How does a protein grip a surface where greasy and charged groups lie side by side? This site, on an antibiotic biosynthesis monooxygenase from a Chloroflexia bacterium, mixes valines, prolines and isoleucines with arginines and acids. Covering the first kind sheds water profitably, while burying the second is costly without a polar partner.

The target sequence: MYVRIVRGQPQPEQAEELARRWKEYAAPRLNSAPGFRHGYLSVERTTNRVAGVTVWDNKPGEAVDQTMREFGQQVQDIIAVPPVIEDYEVLAEA

The starting binder, a nanobody: DVQLVESGGGLVQAGGSLRLSCAASGFTFSNDVFYWGRQAPGKGREWVSGIQGLGGITAYASSVKGRFTISRDNAKNTLYLQMNNLKPEDTALYYCVKGLPGVLPPDGPLDSLGYWGQGTQVTVSS

Co-folded model of the target and the binder:
């Protein structure tokens, strides 16, 4: 089981718009992806930084990466910095 | 070892264009973010553009948006910066940067952004 963390920064005051587009474009595609478990898009309000956290049965592969590329195109206009992506193997579950 | 070698700098008249290249070795292009940074005479380092390795999402500093285009060629392990409509204020030493995992540009000093190359000089005359 793997967790993907995508950290980024939207343009000022665009965190809610990013979340709206995430729910509209990314969430349906994630829910249809094999091995998808859960996903969240979260914001830290002091810095306006966001974290997308998704949980998968297996390490994300090309199909997941393609979904990310497509979502990136949908939000290109409201991103302030290129997001950073990290994949972690789950060692423990509560 | 990570090695980043920039090329394509030179002297150009205002309004002109240059294309910078960065040959990368010692790693595979992956999920990491790659940047072009610059340092003008008497100023600190700033990032000018970045490209997310996996998703291809790009971002630009406001001073260059609409004029500069970042791209990469995974087969050649090479990062590019197309610079159009150059201005005298674009005169700087330009660096290729391989970002560190989990580090975003506003997190701290730009020297902590990642691995910086040696730089290529761009001089824009009026």
């Amino acid at each position: 089981m793997y967790v993907r963390i995508v950290r980024g920064q939207p343009q000022p005051e665009q965190a809610e718009e990013l979340a709206r587009r995430w729910k509209e474009y990314a969430a349906p595609r994630l829910n249809s992806a094999p091995g998808f478990r859960h996903g969240y898009l979260s914001v830290e309000r002091t810095t306006n930084r966001v974290a997308g956290v998704t949980v998968w049965d297996n390490k994300p592969g090309e199909a997941v990466d393609q979904t990310m590329r497509e979502f990136g195109q949908q939000v290109q206009d409201i991103i302030a910095v290129p997001p950073v992506i990290e994949d972690y193997e789950v060692l423990a579950e509560a | 070892d990570v090695q980043l070698v920039e090329s394509g700098g030179g002297l150009v008249q205002a309004g002109g264009s240059l294309r910078l290249s960065c040959a990368a070795s010692g790693f595979t292009f992956s999920n990491d973010v790659f940047y072009w940074g610059r340092q003008a005479p008497g100023k600190g380092r700033e990032w000018v553009s970045g490209i997310q390795g996996l998703g291809g999402i790009t971002a630009y500093a406001s001073s260059v948006k609409g004029r500069f285009t970042i791209s990469r060629d995974n087969a050649k392990n090479t990062l590019y910066l197309q610079m159009n409509n150059l201005k005298p204020e674009d005169t700087a030493l330009y660096y290729c940067v391989k970002g560190l995992p989990g580090v975003l540009p506003p997190d701290g000093p730009l020297d902590s952004l990642g691995y910086w190359g040696q730089g290529t000089q761009v001089t824009v005359s009026s």

All structures and outcomes here come from computation, not experiment. Numbering runs sequentially along each chain rather than by an antibody scheme. Mutations are always in the binder, and the residues they contact are the target's.

## Trial 1: V33I, Q52E, G55W

Val33 in CDR1 rests on Pro82 and Val84. In CDR2, Gln52 meets Pro83 and Ile85, and Gly55 grazes Arg69. Is binding preserved, improved or reduced following V33I, Q52E and G55W?

Improved, by prediction, and this becomes the working design. Ile33 keeps both contacts, while Glu52 keeps only Pro83. Trp55 spreads over Arg4, Val6, Asp65, Met68, Arg69 and Ile85, hydrogen-bonding to Asp65. That newly covered surface plausibly explains the gain, though three mutations share the credit.

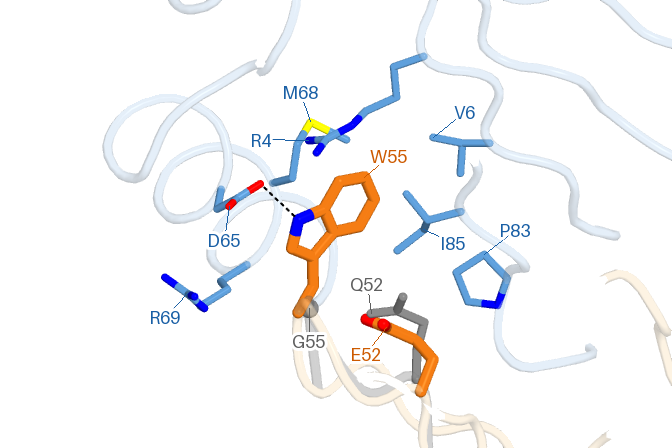
G55W and Q52E near Arg4, Asp65, Met68, Pro83 and Ile85, with old side chains gray, new ones orange and target residues blue. Dashes in these pictures mark polar contacts in a single prediction; the text goes by what most predictions agree on, which may be fewer bonds.

## Trial 2: S112E

Ser112 in CDR3 has no lasting contact with the target. Would S112E make the binder better?

Probably not; it looks unchanged and is not kept. Glu112 finds no partner either, although the binder's Leu104 now reaches Pro83.

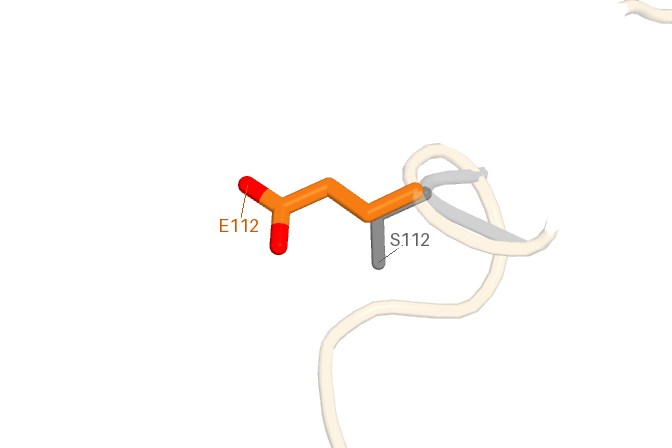
S112E, with no target residue close enough to draw.

## Trial 3: W55N, T58A, P105Q

Trp55 covers the patch around Met68, Thr58 in CDR2 hydrogen-bonds to Gln76, and Pro105 in CDR3 lies against Val81. How would you characterise binding after W55N, T58A and P105Q?

Predicted binding is greatly impaired, and no reliable complex emerges. Small, polar asparagine probably cannot replace the indole's surface, but the other mutations may contribute.

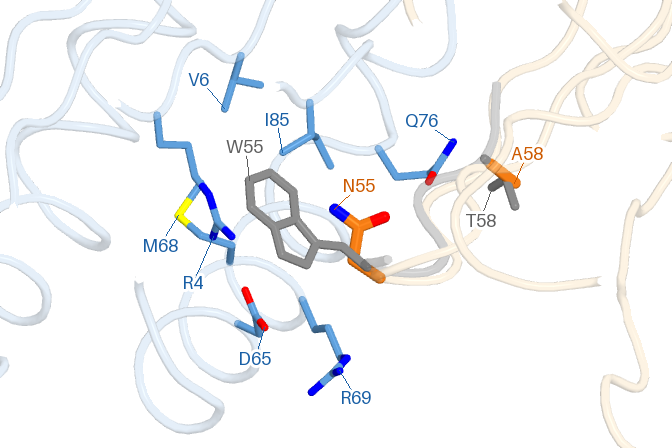
W55N and T58A laid onto the earlier pose, near Asp65, Met68 and Gln76.

## Trial 4: Y35W, I51L, T58K, P105T

Tyr35 in CDR1 leans on Pro82, which Ile51 in CDR2 only brushes. Thr58 bonds to Gln76, and Pro105 touches Val81. Is binding preserved, improved or reduced following Y35W, I51L, T58K and P105T?

Sharply reduced, the model predicts, with no dependable placement. A larger ring might crowd Pro82, but no single cause can be separated.

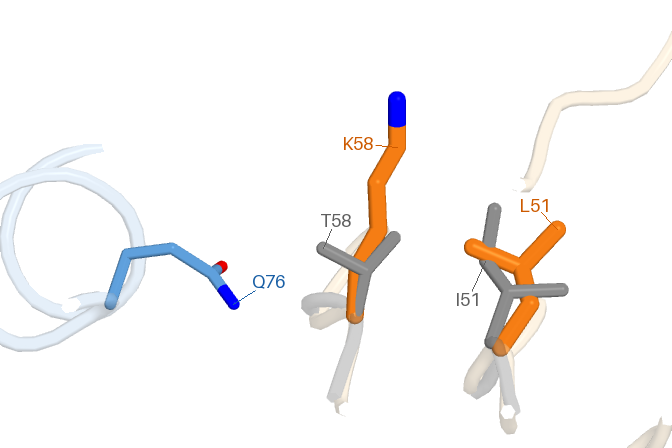
T58K and I51L laid onto the earlier pose, with Gln76.

## Trial 5: I51L, L54Y, I57T, L104F

In CDR2, Ile51 grazes Pro82, Leu54 contacts Asp65, Ile85 and (through its backbone) Arg69, and Ile57 meets Gly72 and Pro83. Leu104 in CDR3 lies against Arg7, Arg49 and Val84. Would I51L, L54Y, I57T and L104F make the binder better?

Probably not; it looks far worse, and its position becomes uncertain. Rings may fit poorly where the leucines sat, and threonine offers less nonpolar surface than isoleucine.

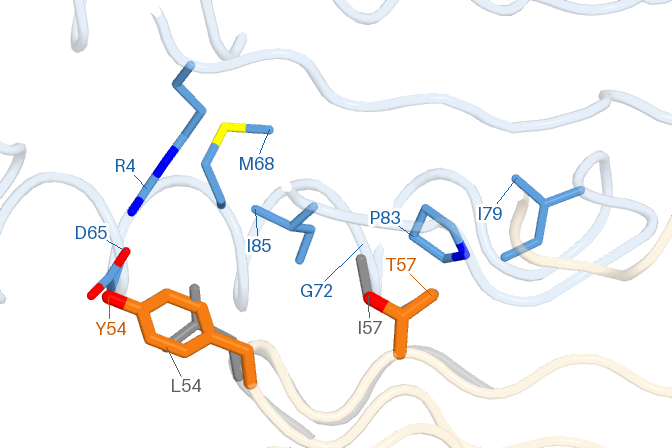
L54Y and I57T laid onto the earlier pose, near Asp65, Gly72, Pro83 and Ile85.

## Trial 6: I33W

Ile33 sits against Pro82 and Val84. How would you characterise the effect of I33W?

Computed binding is severely impaired, without a credible docking arrangement. This mutation acts alone, suggesting that a broad, rigid indole does not fit here.

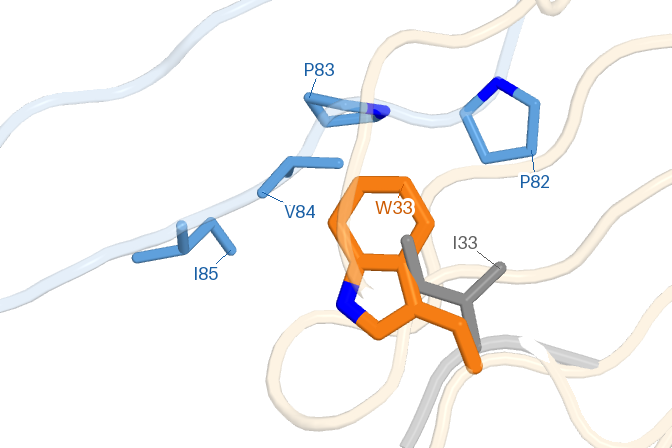
I33W laid onto the earlier pose, beside Pro82 and Val84.

## Trial 7: E52I, L54F, W55E

Glu52 touches Pro83, Leu54 meets Asp65, Arg69 and Ile85, and Trp55 covers its broad patch. Is binding preserved, improved or reduced following E52I, L54F and W55E?

Greatly reduced, by prediction, and the complex is uncertain. One likely contributor is Glu55, which would replace the ring with a negative charge near Asp65.

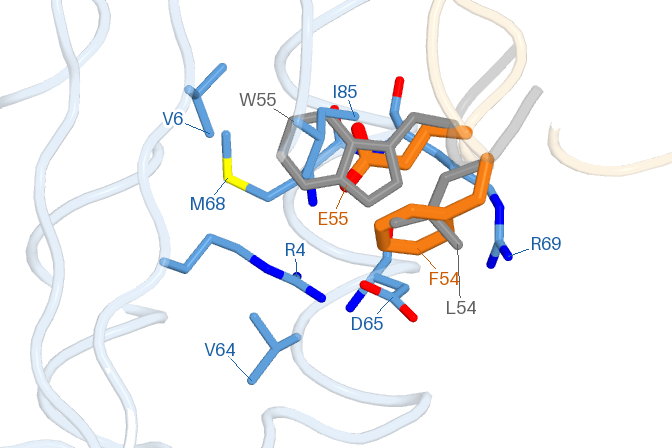
W55E and L54F laid onto the earlier pose, near Asp65, Met68 and Ile85.

## Trial 8: Y35M, L54R, W55Q, P105T

Tyr35 rests on Pro82, Leu54 and Trp55 share Asp65, Arg69 and Ile85, and Pro105 meets Val81. Would Y35M, L54R, W55Q and P105T make the binder better?

Probably not; it looks much worse and cannot be placed reliably. Putting two polar side chains over Ile85 may sacrifice hydrophobic burial.

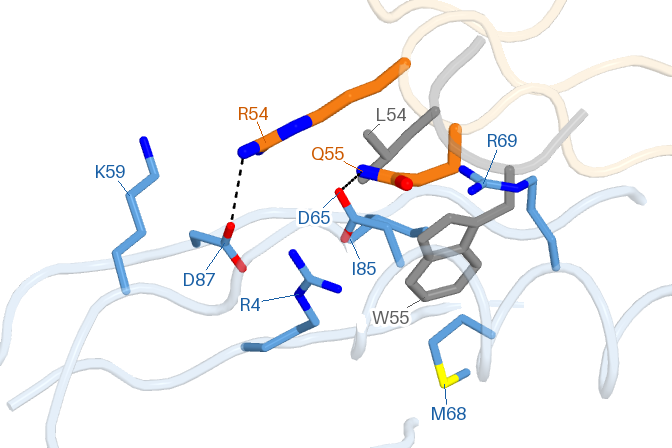
W55Q and L54R with Arg4, Asp65, Met68 and Ile85.

## Trial 9: F34M, W55M, T58A, P105M

Phe34 in CDR1 makes no stable target contact. Trp55 covers Met68 and its surroundings, Thr58 bonds to Gln76, and Pro105 touches Val81. How would you characterise binding after F34M, W55M, T58A and P105M?

It is predicted to be heavily impaired, with no trustworthy pose. Greasiness alone may not suffice at position 55, though the accompanying mutations blur that inference.

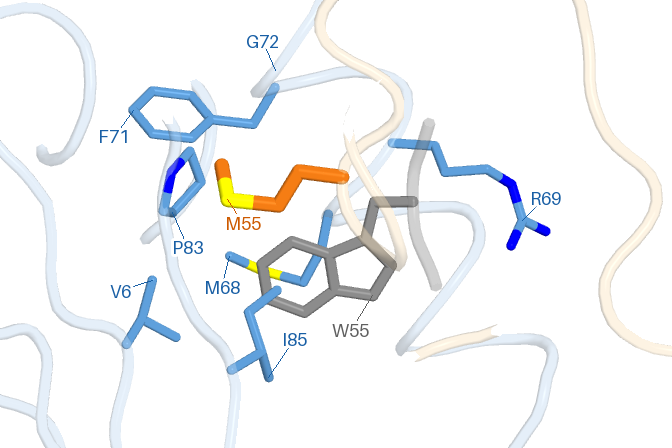
W55M with Val6, Met68, Arg69 and Ile85.

## Trial 10: G108V

Gly108 in CDR3 makes no persistent contact with the target. Is binding preserved, improved or reduced following G108V?

Improved, the model predicts, so Val108 joins the working design despite having no steady contact itself. Elsewhere, Glu52 gains Pro82 and Ile85, and Leu104 gains Pro83. Ile33 loses Val84, while Tyr35 and the binder's framework Trp47 lose Pro82. These shifts do not clearly explain the improvement; perhaps valine restrains the loop.

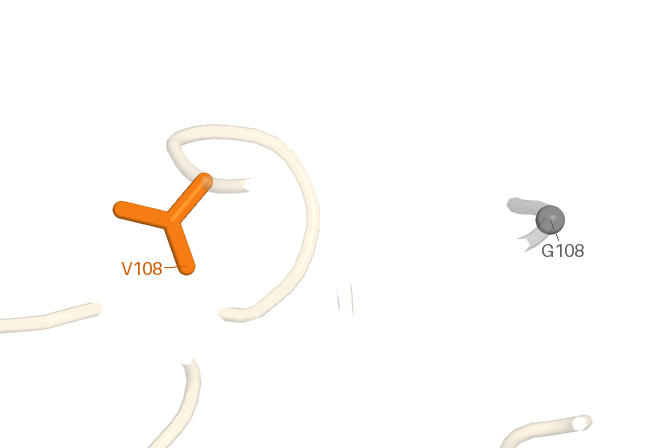
G108V with the old binder laid onto the new pose and no target residue close enough to draw.

## Trial 11: I51A, I57Y, P105L

Ile51 brushes Pro82, Ile57 meets Gly72 and Pro83, and Pro105 rests on Val81. Would I51A, I57Y and P105L make the binder better?

Probably not; it looks far worse, with no convincing complex. Alanine might undermine support for CDR2, or tyrosine's hydroxyl might lack a partner.

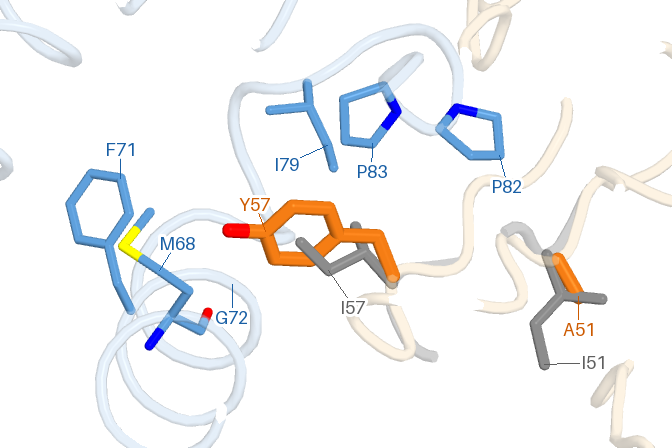
I57Y and I51A laid onto the earlier pose, near Gly72, Pro82 and Pro83.

## Trial 12: I57W, T58G, P105M, P106N

Ile57 contacts Gly72 and Pro83, and Thr58 bonds to Gln76. Pro105 and Pro106 share Val81, with Pro106 also touching Gln9. How would you characterise binding after I57W, T58G, P105M and P106N?

Predicted binding improves, and all four enter the working design. Trp57 nestles among Met68, Phe71, Gly72, Val75, Ile79 and Pro83, hydrogen-bonding to the Met68 backbone. Met105 keeps Val81, and Asn106 bonds to Gln9 and, through its backbone, Arg49. The binder's framework Lys65 gains a bond to the backbone of the target's Asp77. Together these plausibly outweigh the Gln76 bonds that Gly58 gives up.

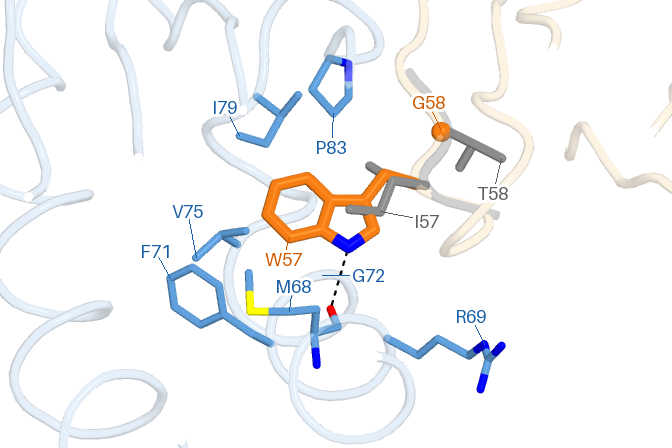
I57W and T58G with Met68, Phe71, Gly72, Val75, Ile79 and Pro83.

## Trial 13: W55F

Trp55 still spans Arg4, Val6, Asp65, Met68, Arg69 and Ile85. Is binding preserved, improved or reduced following W55F?

Reduced, by prediction. Phe55 retains the other contacts but loses Arg4, Val6 and the hydrogen bond to Asp65. This isolated mutation suggests that tryptophan's reach and ring NH matter beyond aromatic character.

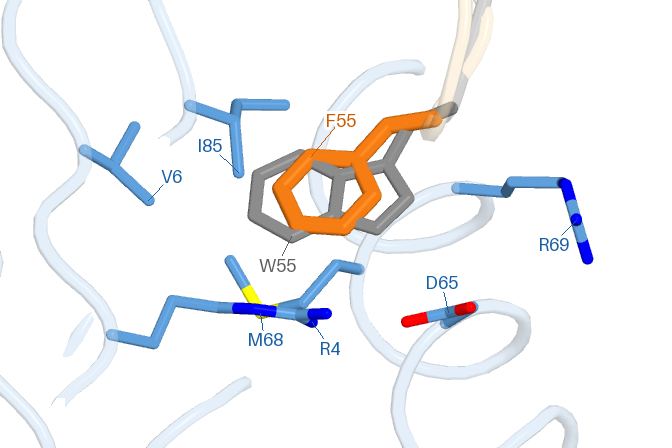
W55F with Arg4, Val6, Asp65, Met68, Arg69 and Ile85.

## Trial 14: D107S

Asp107 in CDR3 forms a salt bridge with Arg49. Would D107S make the binder better?

Probably not; it looks unchanged, and aspartate stays. Ser107 only skims Arg49, and Asn106 loses its bond to Gln9. The salt bridge may barely repay the cost of stripping water from its charges.

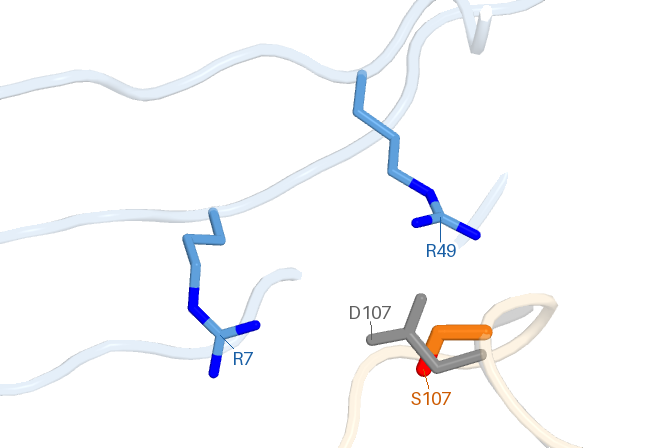
D107S with Arg7 and Arg49.

## Trial 15: I33T, W57L, D107E

Ile33 touches Pro82 and Val84, Trp57 lies between Met68 and Pro83, and Asp107 pairs with Arg49. How would you characterise binding after I33T, W57L and D107E?

The prediction is severely impaired binding, without a dependable pose. Leucine's smaller surface and missing hydrogen-bond donor are likely suspects, though not isolated ones.

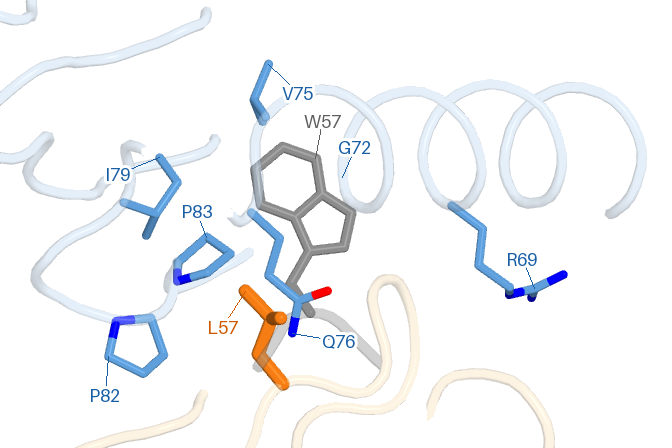
W57L with Gly72, Val75, Ile79 and Pro83.

## Trial 16: L54Y, W57P, L104Y

Leu54 meets Asp65 and Ile85, Trp57 occupies its hydrophobic patch, and Leu104 touches Gly8, Arg49, Val81 and Val84. Is binding preserved, improved or reduced following L54Y, W57P and L104Y?

Greatly reduced, by prediction. Both tyrosines retain the leucines' contacts, and Tyr104 adds Arg7 and a bond to the Gln9 backbone. Pro57, however, reaches only Gly72, Gln73 and Gln76, while Trp55 shifts from Arg4 and Val6 toward Phe71 and Gly72. Disturbing both tryptophan sites probably outweighs the additions.

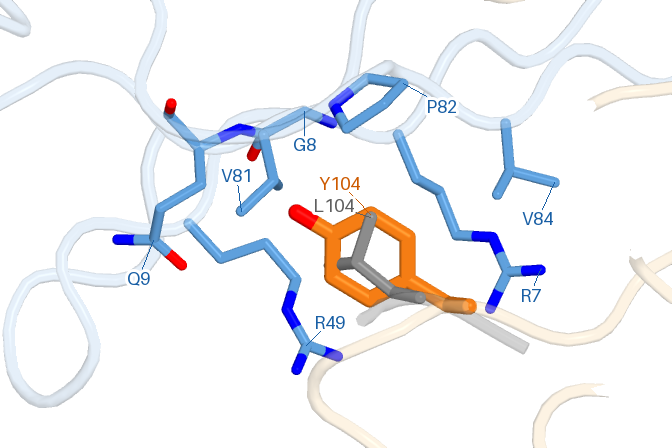
L104Y with Arg7, Gly8, Gln9, Arg49, Val81 and Val84.

## Trial 17: I33R, I51V, N106I

Ile33 rests on Pro82 and Val84, Ile51 grazes Pro82, and Asn106 bonds to Gln9 and Arg49. Would I33R, I51V and N106I make the binder better?

Probably not; it looks unchanged, so the working design stands. Arg33 and Val51 keep their predecessors' contacts, and Ile106 trades hydrogen bonds for packing against the same partners. Arginine's flexible stem presumably fits where tryptophan's ring does not.

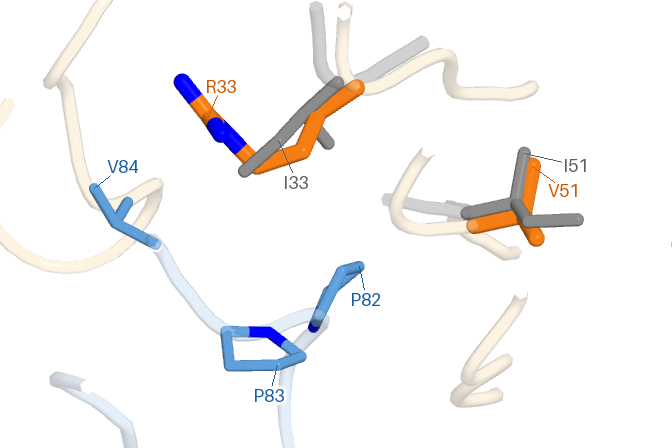
I33R and I51V with Pro82, Pro83 and Val84.

## What this target wants

The best design comes from trial 12 and carries V33I, Q52E, G55W, I57W, T58G, P105M, P106N and G108V. Its interface is confidently modelled, and it is predicted to bind far better than the starting nanobody.

Its sequence: DVQLVESGGGLVQAGGSLRLSCAASGFTFSNDIFYWGRQAPGKGREWVSGIEGLWGWGAYASSVKGRFTISRDNAKNTLYLQMNNLKPEDTALYYCVKGLPGVLMNDVPLDSLGYWGQGTQVTVSS

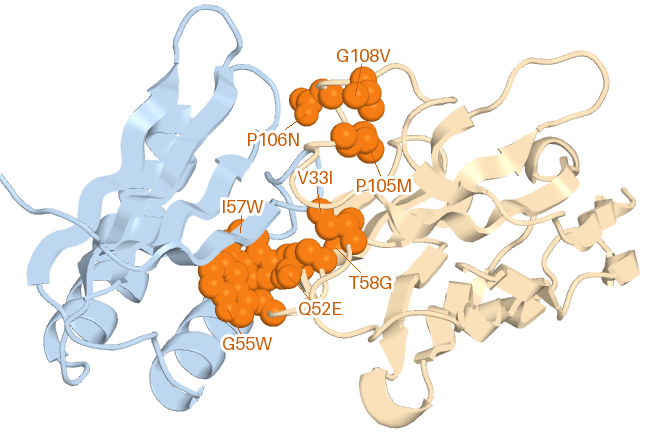
The final complex, with the target pale blue, the binder pale orange and side chains that differ from the start as orange spheres.

The predictions favor two CDR2 tryptophans, each combining broad packing with a hydrogen bond. Trp55 spans the target's Val6, Met68 and Ile85 and bonds to Asp65, while Trp57 covers Phe71, Val75 and Ile79 and bonds to the Met68 backbone. Evidence is firmest at 55, since position 57 never changes alone.

Around them, the models favor Ile33, Tyr35, Glu52, Leu54, Leu104 and Met105 along the target's Val81 to Ile85 stretch, with valine at binder position 108 helping indirectly. The polar contacts of binder side chains 58, 106 and 107 appear negotiable. Avoid tryptophan at 33 and smaller replacements for either CDR2 tryptophan, and be cautious with rings at 54 and 104, which appear only in combinations predicted to bind much worse.